# Substitutions in an antibody Fv modelled against a carbon storage regulator

Target, the carbon storage regulator from Symmachiella (possibly one domain of it): MLVLTREVGQKVMFNGDIAATVSVIGRDFCDVNISHRDGRPISNVTLRIGMSRQELAHGVWGHLVRLTAQEKAHFAFEIPEGVTFAREA

Starting Fv: VH: EVQLLESGGGLVQPGGSLRLSCAASGFTVYDYSMSWVRQAPGKGLEWVSTIPANSNLTYDAESVKGRFTISRDNSKNTLYLQMNSLRAEDTAVYYCAKYDEVQIGDEIILYLDPWGQGTLVTVSS VL: QSALTQPRSVSGSPGQSVTISCTGTRSYIERNNDISWYQQHPGKAPKVIIYDVSRRPSGVPDRFSGSKSGNTASLTISGLQAEDEADYYCSALVNFHELFGGGTKVTVL

Computed backbone of the complex, before any changes:
């Protein structure tokens, strides 16, 4: 299982070609932009505390676990076999 | 002090139903991921079901999927396992366990601590 | 049957070291660091002794150590003591699914 903290602007990469970038951290939700590595947009996903997981890309699911007072979001990711996952600086 | 106390175990016939409870103190049940883990007499540990922190998602072992339902009641600070269509192979001590969280860098590491003392479920004719 | 394979038993004399292996798959062991070890004395609930492959919770003696190489995680108990006689389970956590090994009985001779 992979639970990461992310701030606005931080991202994770799937299969080296799809980026999920935190765009907004609200009081009980986060918005995540899904794009290609080159920046072409794919979708936006809203994750809310207490709501069901959402598919981010290619069978990767995410949900919002917690928001901290320092405006960091805790995300849990479900990553299927064969999908690579990396975080970028 | 974090404590977990299971109850609701007992003798039940195959095909029957039983609801296990796990009363928690020292933390808010909704704020942490929680699991049921069982152990048949003389056998090893087997994961049963998990409910993640701050979520109504559930994850079940294939052996119990469709028959068992993990849930919690935040007003009573209690985790539940509803067990339906019970079979002889469901005979076990059922442990309630909490995931502790440790932040290391940008990762949150999860492991089961503490565990309750367990409650025995016997499924027999 | 468990997908994480442990030996059924290991034994050692007081003061010696024993090592318990936990062999699994690439996804459960090699590429996954959510690996824990649980100690269970007879009639008691399990208690975590190692998490994140090699880390000890507060209160666990430093004679317990964990490591991983390839598809095998290992628990080593050095300076073996009588109270270390117990069952030991490895576990791997992937996508909120917990997978336990079959357990290893440690006997102190």
């Amino acid at each position: 299982m992979l639970v990461l903290t992310r701030e606005v602007g931080q991202k994770v990469m799937f299969n080296g070609d799809i980026a999920a970038t935190v765009s907004v951290i609200g009081r009980d939700f986060c918005d995540v932009n899904i794009s290609h590595r080159d920046g072409r947009p794919i979708s936006n996903v809203t994750l809310r505390i207490g709501m069901s997981r959402q598919e981010l890309a290619h069978g990767v699911w995410g949900h919002l676990v917690r928001l901290t007072a320092q405006e960091k979001a805790h995300f849990a990711f479900e990553i299927p076999e064969g999908v690579t996952f990396a975080r970028e600086a | 002090e974090v404590q977990l106390l299971e109850s609701g175990g007992g003798l039940v016939q195959p095909g029957g139903s039983l609801r296990l409870s796990c009363a928690a103190s020292g933390f808010t049940v909704y704020d942490y991921s929680m699991s049921w883990v069982r152990q048949a007499p003389g056998k090893g540990l087997e994961w049963v079901s998990t409910i993640p922190a701050n979520s109504n998602l559930t994850y079940d072992a294939e052996s119990v999927k469709g028959r068992f339902t993990i849930s919690r009641d935040n007003s009573k600070n209690t985790l539940y396992l509803q067990m339906n269509s019970l079979r002889a192979e469901d005979t076990a001590v059922y442990y309630c366990a909490k995931y502790d969280e440790v932040q290391i860098g940008d990762e949150i590491i999860l492991y089961l601590d503490p565990w309750g003392q367990g409650t025995l479920v016997t499924v027999s004719s | 049957q468990s997908a994480l394979t442990q030996p059924r038993s290991v034994s050692g004399s007081p003061g010696q070291s024993v090592t318990i292996s936990c062999t699994g798959t690439r996804s459960y062991i090699e590429r996954n660091n959510d690996i824990s070890w649980y100690q269970q004395h007879p009639g008691k609930a399990p208690k975590v002794i190692i998490y994140d492959v090699s880390r000890r919770p507060s209160g666990v003696p430093d004679r317990f150590s964990g490591s991983k190489s390839g598809n095998t995680a290992s628990l080593t108990i050095s300076g073996l003591q009588a109270e270390d006689e117990a069952d030991y389970y490895c576990s791997a956590l992937v996508n909120f699914h917990e997978l336990f090994g079959g357990g290893t009985k440690v006997t102190v001779l």

The site comprised the target's N-terminal segment, Met1 to Arg6, a loop from Ile49 to Arg53, strand residues between His63 and Glu78, and nearby Ile79, Glu81 and Arg87. CDR-H3 of the heavy chain (HC) ran alongside the N-terminal strand, CDR-H2 met the loop, and the light chain (LC) approached Met1 and Glu78.

Numbering is sequential along each chain, and residues without an HC or LC label belong to the target. All structures and binding changes were computed predictions, not measurements. Each mutant was compared with the working design, the best one up to that point.

## 1. HC N54D

HC N54D was expected to reduce affinity sharply. In CDR-H2, HC Asn54 had rested against Ile49, made a main-chain hydrogen bond with Gly50 and bonded to the Val65 backbone. The mutant could not be placed reliably on the target. Aspartate has a similar shape but is charged and lacks the amide hydrogen-bond donor, which the Val65 contact may require.

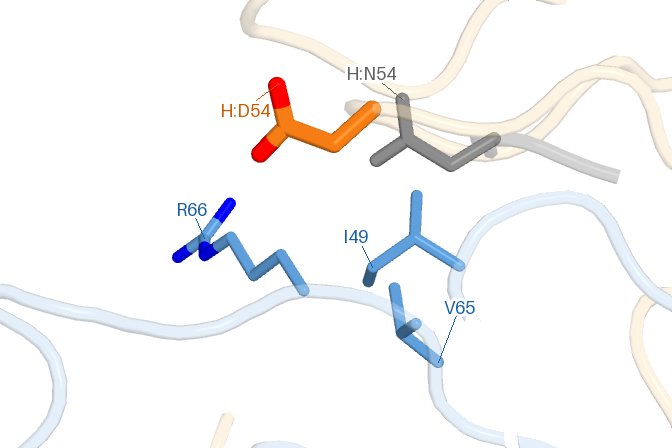
HC N54D near Ile49, Val65 and Arg66, with the old side chain in gray, the new one in orange and target residues in blue. Only one of the repeated predictions is pictured each time, with dashes for its possible hydrogen bonds; the discussion ignores those that don't recur across predictions.

## 2. LC F96M

With LC F96M, the modelled interface deteriorated severely. The CDR-L3 phenylalanine had lain against Met1, His63 and Ala76, whereas methionine gave no dependable binding geometry. A flexible hydrophobic chain was apparently a poor replacement for a broad, rigid ring.

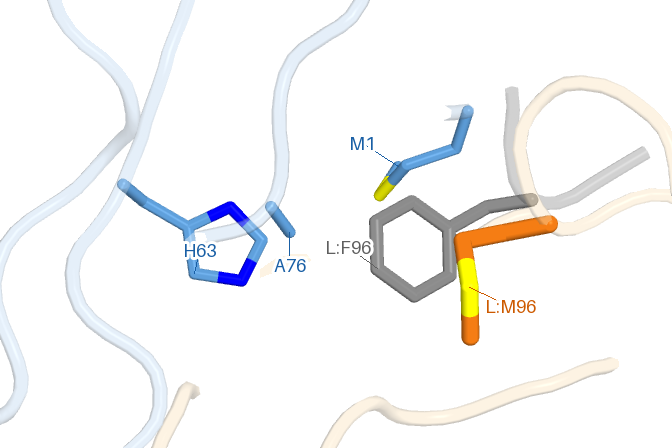
LC F96M with Met1, His63 and Ala76.

## 3. HC A53V

HC A53V was predicted to diminish binding. The CDR-H2 alanine had only grazed Val65 and Arg66. Valine pressed against Val65 and hydrogen-bonded to His63 through its backbone, while LC Asn95 gained contacts with Met1. However, HC Leu57 lost Ser52 and His63, and HC Ile108 lost Thr5, suggesting that the added bulk shifted the fit.

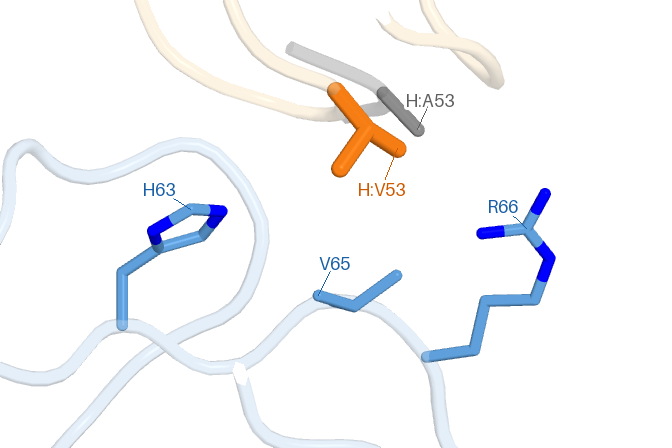
HC A53V with His63, Val65 and Arg66.

## 4. HC N54L

A steep fall in affinity was predicted for HC N54L. No trustworthy complex emerged in place of the asparagine's contacts with Ile49, Gly50 and Val65. Leucine might suit Ile49, but its side chain cannot hydrogen-bond to the Val65 backbone. Together with aspartate, it pointed to a need for the neutral amide.

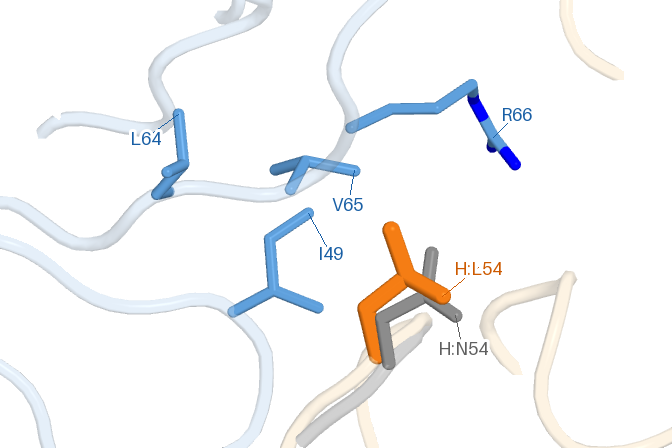
HC N54L laid onto the earlier design's pose, with Ile49, Leu64, Val65 and Arg66.

## 5. LC D34N

LC D34N was expected to enhance affinity, and the mutant became the working design. The CDR-L1 aspartate had hydrogen-bonded to the Met1 backbone, while asparagine made only glancing contact. The gains lay elsewhere: LC Asn95 now touched Met1 and bonded to its backbone, and HC Leu110 reached Val3. Removing a charge beside these hydrophobic residues may have let the neighbours settle closer.

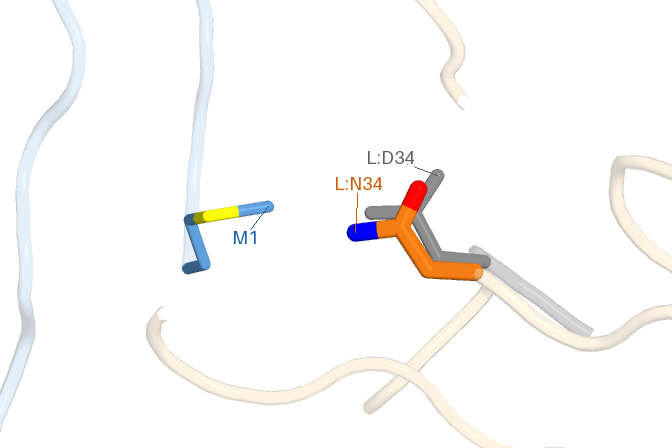
LC D34N beside Met1.

## 6. LC L93M

The modelled interface deteriorated with LC L93M. Both side chains at this CDR-L3 position lay against Met1, but HC Leu110 lost its contact with Val3 in the mutant. Branched leucine perhaps supported the surrounding packing better than the more flexible methionine.

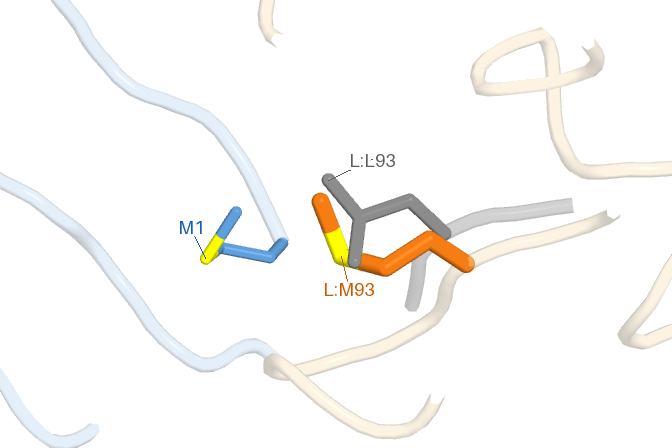
LC L93M beside Met1.

## 7. HC I108H

HC I108H left predicted affinity about the same and was not adopted. In CDR-H3, isoleucine had made a main-chain hydrogen bond with Val3 and contacted Val3, Thr5 and His74. Histidine kept that bond and the Val3 and His74 contacts, hydrogen-bonded to Thr5 and touched Leu4, as HC Asp106 now did too. The new polar interaction may simply have offset the loss of hydrophobic surface.

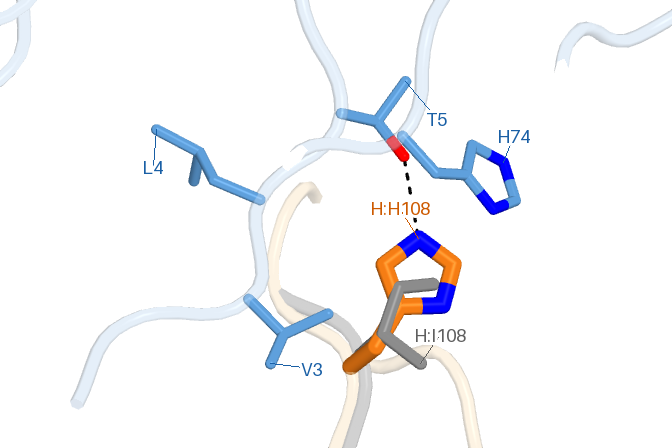
HC I108H with Val3, Leu4, Thr5 and His74.

## 8. HC D31L

Binding was predicted to diminish with HC D31L. This CDR-H1 residue hydrogen-bonded to Arg66 through its backbone both before and after, so the contacts did not explain the decline. Possibly a negative charge near the arginine was helpful even without a direct salt bridge.

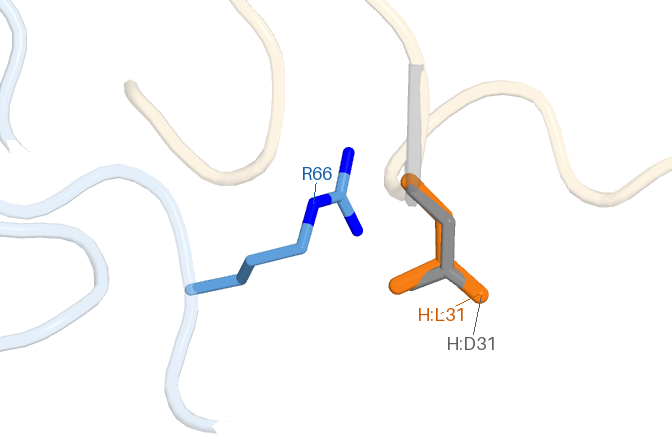
HC D31L beside Arg66.

## 9. HC E107F

HC E107F was predicted to boost binding and joined LC D34N in the working design. The CDR-H3 glutamate had touched Leu2 and formed a salt bridge with Arg87, and phenylalanine lay against both residues. HC Gln103 gained a hydrogen bond to Thr5, although HC Ile108 lost Thr5 and HC Leu110 lost Val3.

An aromatic ring can cover a leucine and also lie along an arginine side chain. That probably outweighed the salt bridge, especially as HC Asp106 still paired with Arg87.

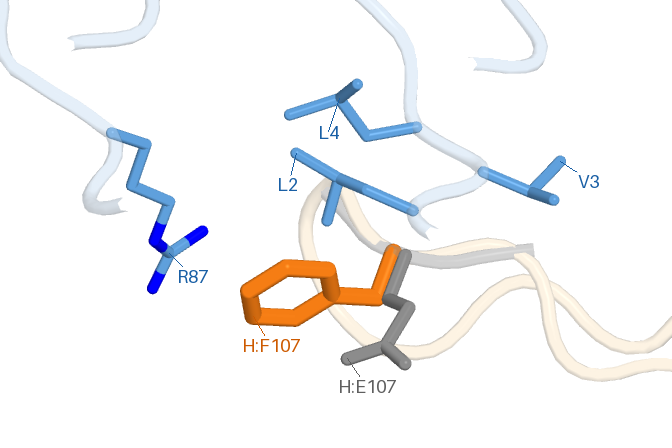
HC E107F with Leu2, Val3, Leu4 and Arg87.

## 10. LC N34Y

With LC N34Y, the modelled interface improved, and tyrosine replaced asparagine in the working design. Where asparagine had just brushed Met1, tyrosine lay against Met1 and Val3 and hydrogen-bonded to the Val3 backbone. It likely suited this spot by staying neutral while offering a ring for the hydrophobic side chains and a hydroxyl for the main chain.

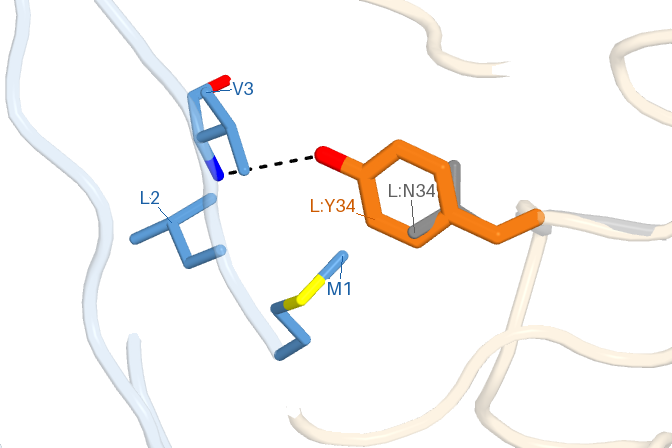
LC N34Y with Met1, Leu2 and Val3.

## 11. HC D31E

No appreciable change in affinity was expected from HC D31E, so aspartate stayed. The backbone hydrogen bond to Arg66 persisted. Set beside the leucine mutant, this suggested that acidic or polar character mattered more here than side-chain length.

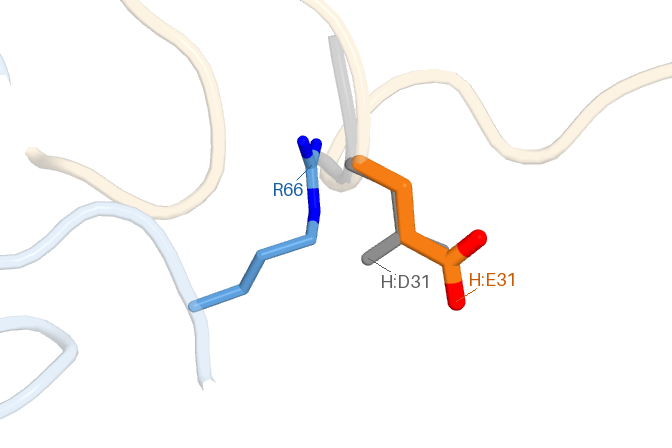
HC D31E beside Arg66.

## 12. LC N95I

LC N95I was expected to reduce affinity substantially. The CDR-L3 asparagine had hydrogen-bonded to the backbones of Met1 and Ile79 while resting against Glu78. Isoleucine retained only the Glu78 contact. The amide appeared to bridge two separate stretches of the target, which a hydrocarbon side chain cannot do through hydrogen bonds.

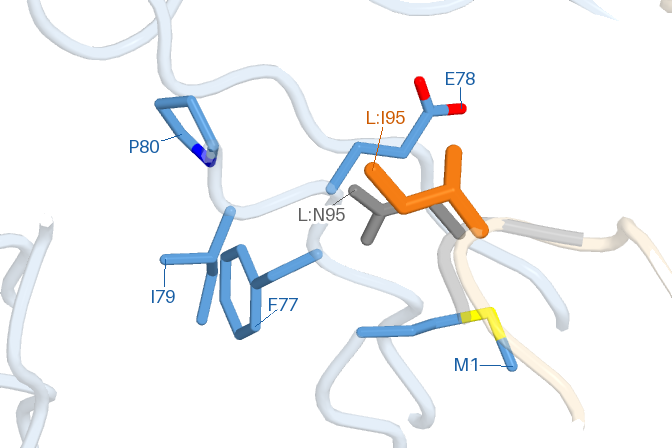
LC N95I with Met1, Phe77, Glu78, Ile79 and Pro80.

## 13. LC N95L

For LC N95L, the modelled interface deteriorated drastically. The mutant had no reliable placement, so its contacts could not be read. Leucine is closer to asparagine in shape than isoleucine is, yet equally unable to bond to Met1 and Ile79. The missing amide was therefore the likelier cause in both cases.

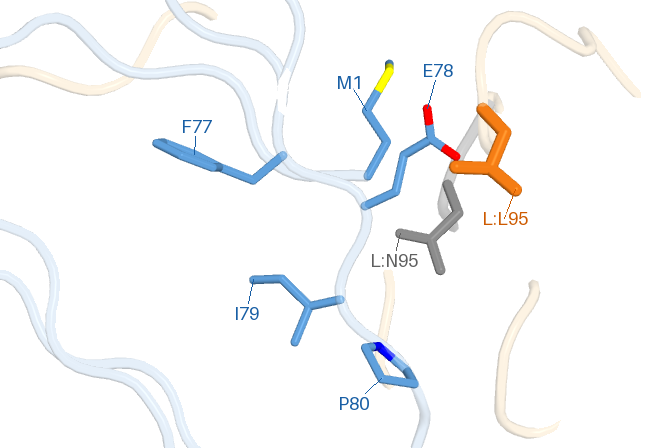
LC N95L with Met1, Phe77, Glu78, Ile79 and Pro80.

## 14. HC A53V

On the updated working design, HC A53V was again predicted to diminish binding. Alanine had lightly touched His63, Val65 and Arg66, while valine made firmer contact with Val65 alone. No losses elsewhere accounted for the result this time, but the two declines suggested limited room beside HC Asn54.

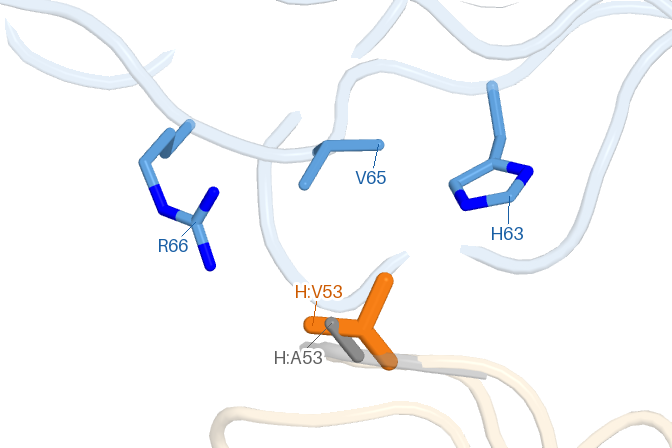
HC A53V in the updated design, with His63, Val65 and Arg66.

## 15. HC L110Y

Predicted binding held roughly steady with HC L110Y, which was not carried forward. The CDR-H3 leucine had by now only skimmed Met1 and Val3. Tyrosine settled against both and hydrogen-bonded to His74. These added contacts did not explain the unchanged outcome, though accommodating the larger ring may have carried a cost.

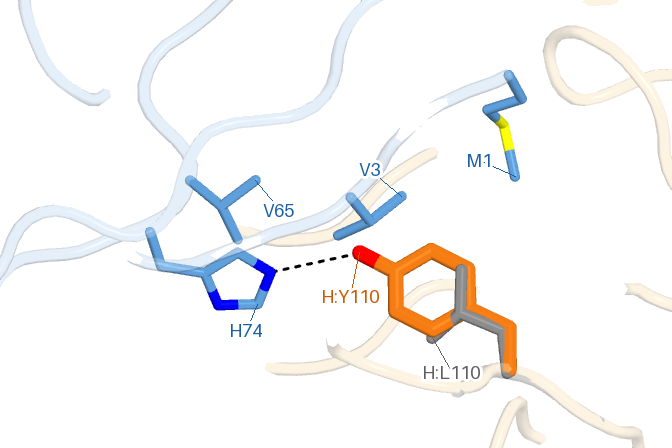
HC L110Y with Met1, Val3, Val65 and His74.

## 16. HC I108P

A large reduction in affinity was expected from HC I108P. Isoleucine had contacted Val3, Leu4 and His74 and paired with Val3 through its main chain, but the mutant yielded no credible complex. Proline lacks a backbone NH and restricts the chain's shape, so it probably broke the strand-like pairing that histidine had preserved.

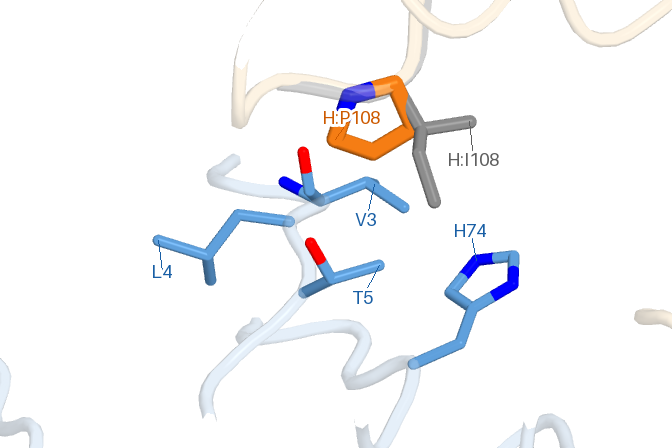
HC I108P laid onto the earlier design's pose, with Val3, Leu4, Thr5 and His74.

## 17. LC F96G

LC F96G was predicted to diminish binding greatly. Phenylalanine had spanned Met1, His63, Ala76 and Glu78, whereas glycine scarcely reached Met1. HC Phe107 gained Leu4 and LC Tyr34 gained Leu2, but LC Leu93 lost Met1, HC Ile108 lost Leu4, and HC Gln103 lost its bond to Thr5. As with methionine, the result suggested that the ring anchored the interface.

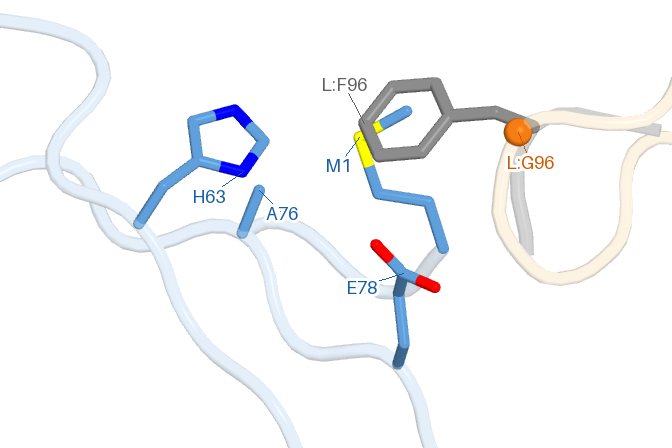
LC F96G with Met1, His63, Ala76 and Glu78.

## The final design

The best design carried HC E107F and LC D34Y, the latter reached by way of asparagine. Its interface was modelled with confidence, and its predicted binding was far better than that of the starting Fv.

Final Fv: VH: EVQLLESGGGLVQPGGSLRLSCAASGFTVYDYSMSWVRQAPGKGLEWVSTIPANSNLTYDAESVKGRFTISRDNSKNTLYLQMNSLRAEDTAVYYCAKYDEVQIGDFIILYLDPWGQGTLVTVSS VL: QSALTQPRSVSGSPGQSVTISCTGTRSYIERNNYISWYQQHPGKAPKVIIYDVSRRPSGVPDRFSGSKSGNTASLTISGLQAEDEADYYCSALVNFHELFGGGTKVTVL

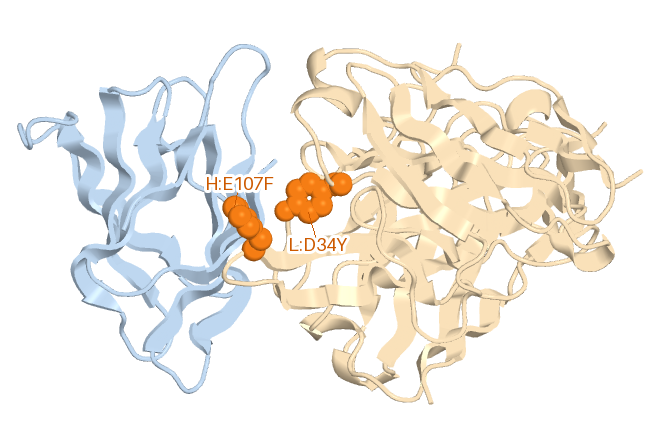
The whole final complex, with the target in pale blue, the binder in pale orange and the side chains that differ from the start as orange spheres.

## What this target wants from a binder

The predictions favored aromatic side chains around the target's hydrophobic N-terminus: tyrosine at LC 34 for Met1 and Val3, phenylalanine at HC 107 for Leu2 and Arg87, and phenylalanine at LC 96 for Met1, His63 and Ala76. Leucine was preferred to methionine at LC 93.

They also favored hydrogen bonds to the target's backbone, through asparagines at HC 54 and LC 95 and through the main chain at HC 108, where isoleucine or histidine served. An acidic residue suited HC 31 near Arg66. HC Glu101 and HC Asp106 formed salt bridges with target arginines, though neither was varied.

The changes to avoid, by these predictions, were replacing either asparagine, removing the ring at LC 96, or placing proline at HC 108, valine at HC 53 or leucine at HC 31. Extra contacts alone, as at HC 110, did not ensure better modelled binding.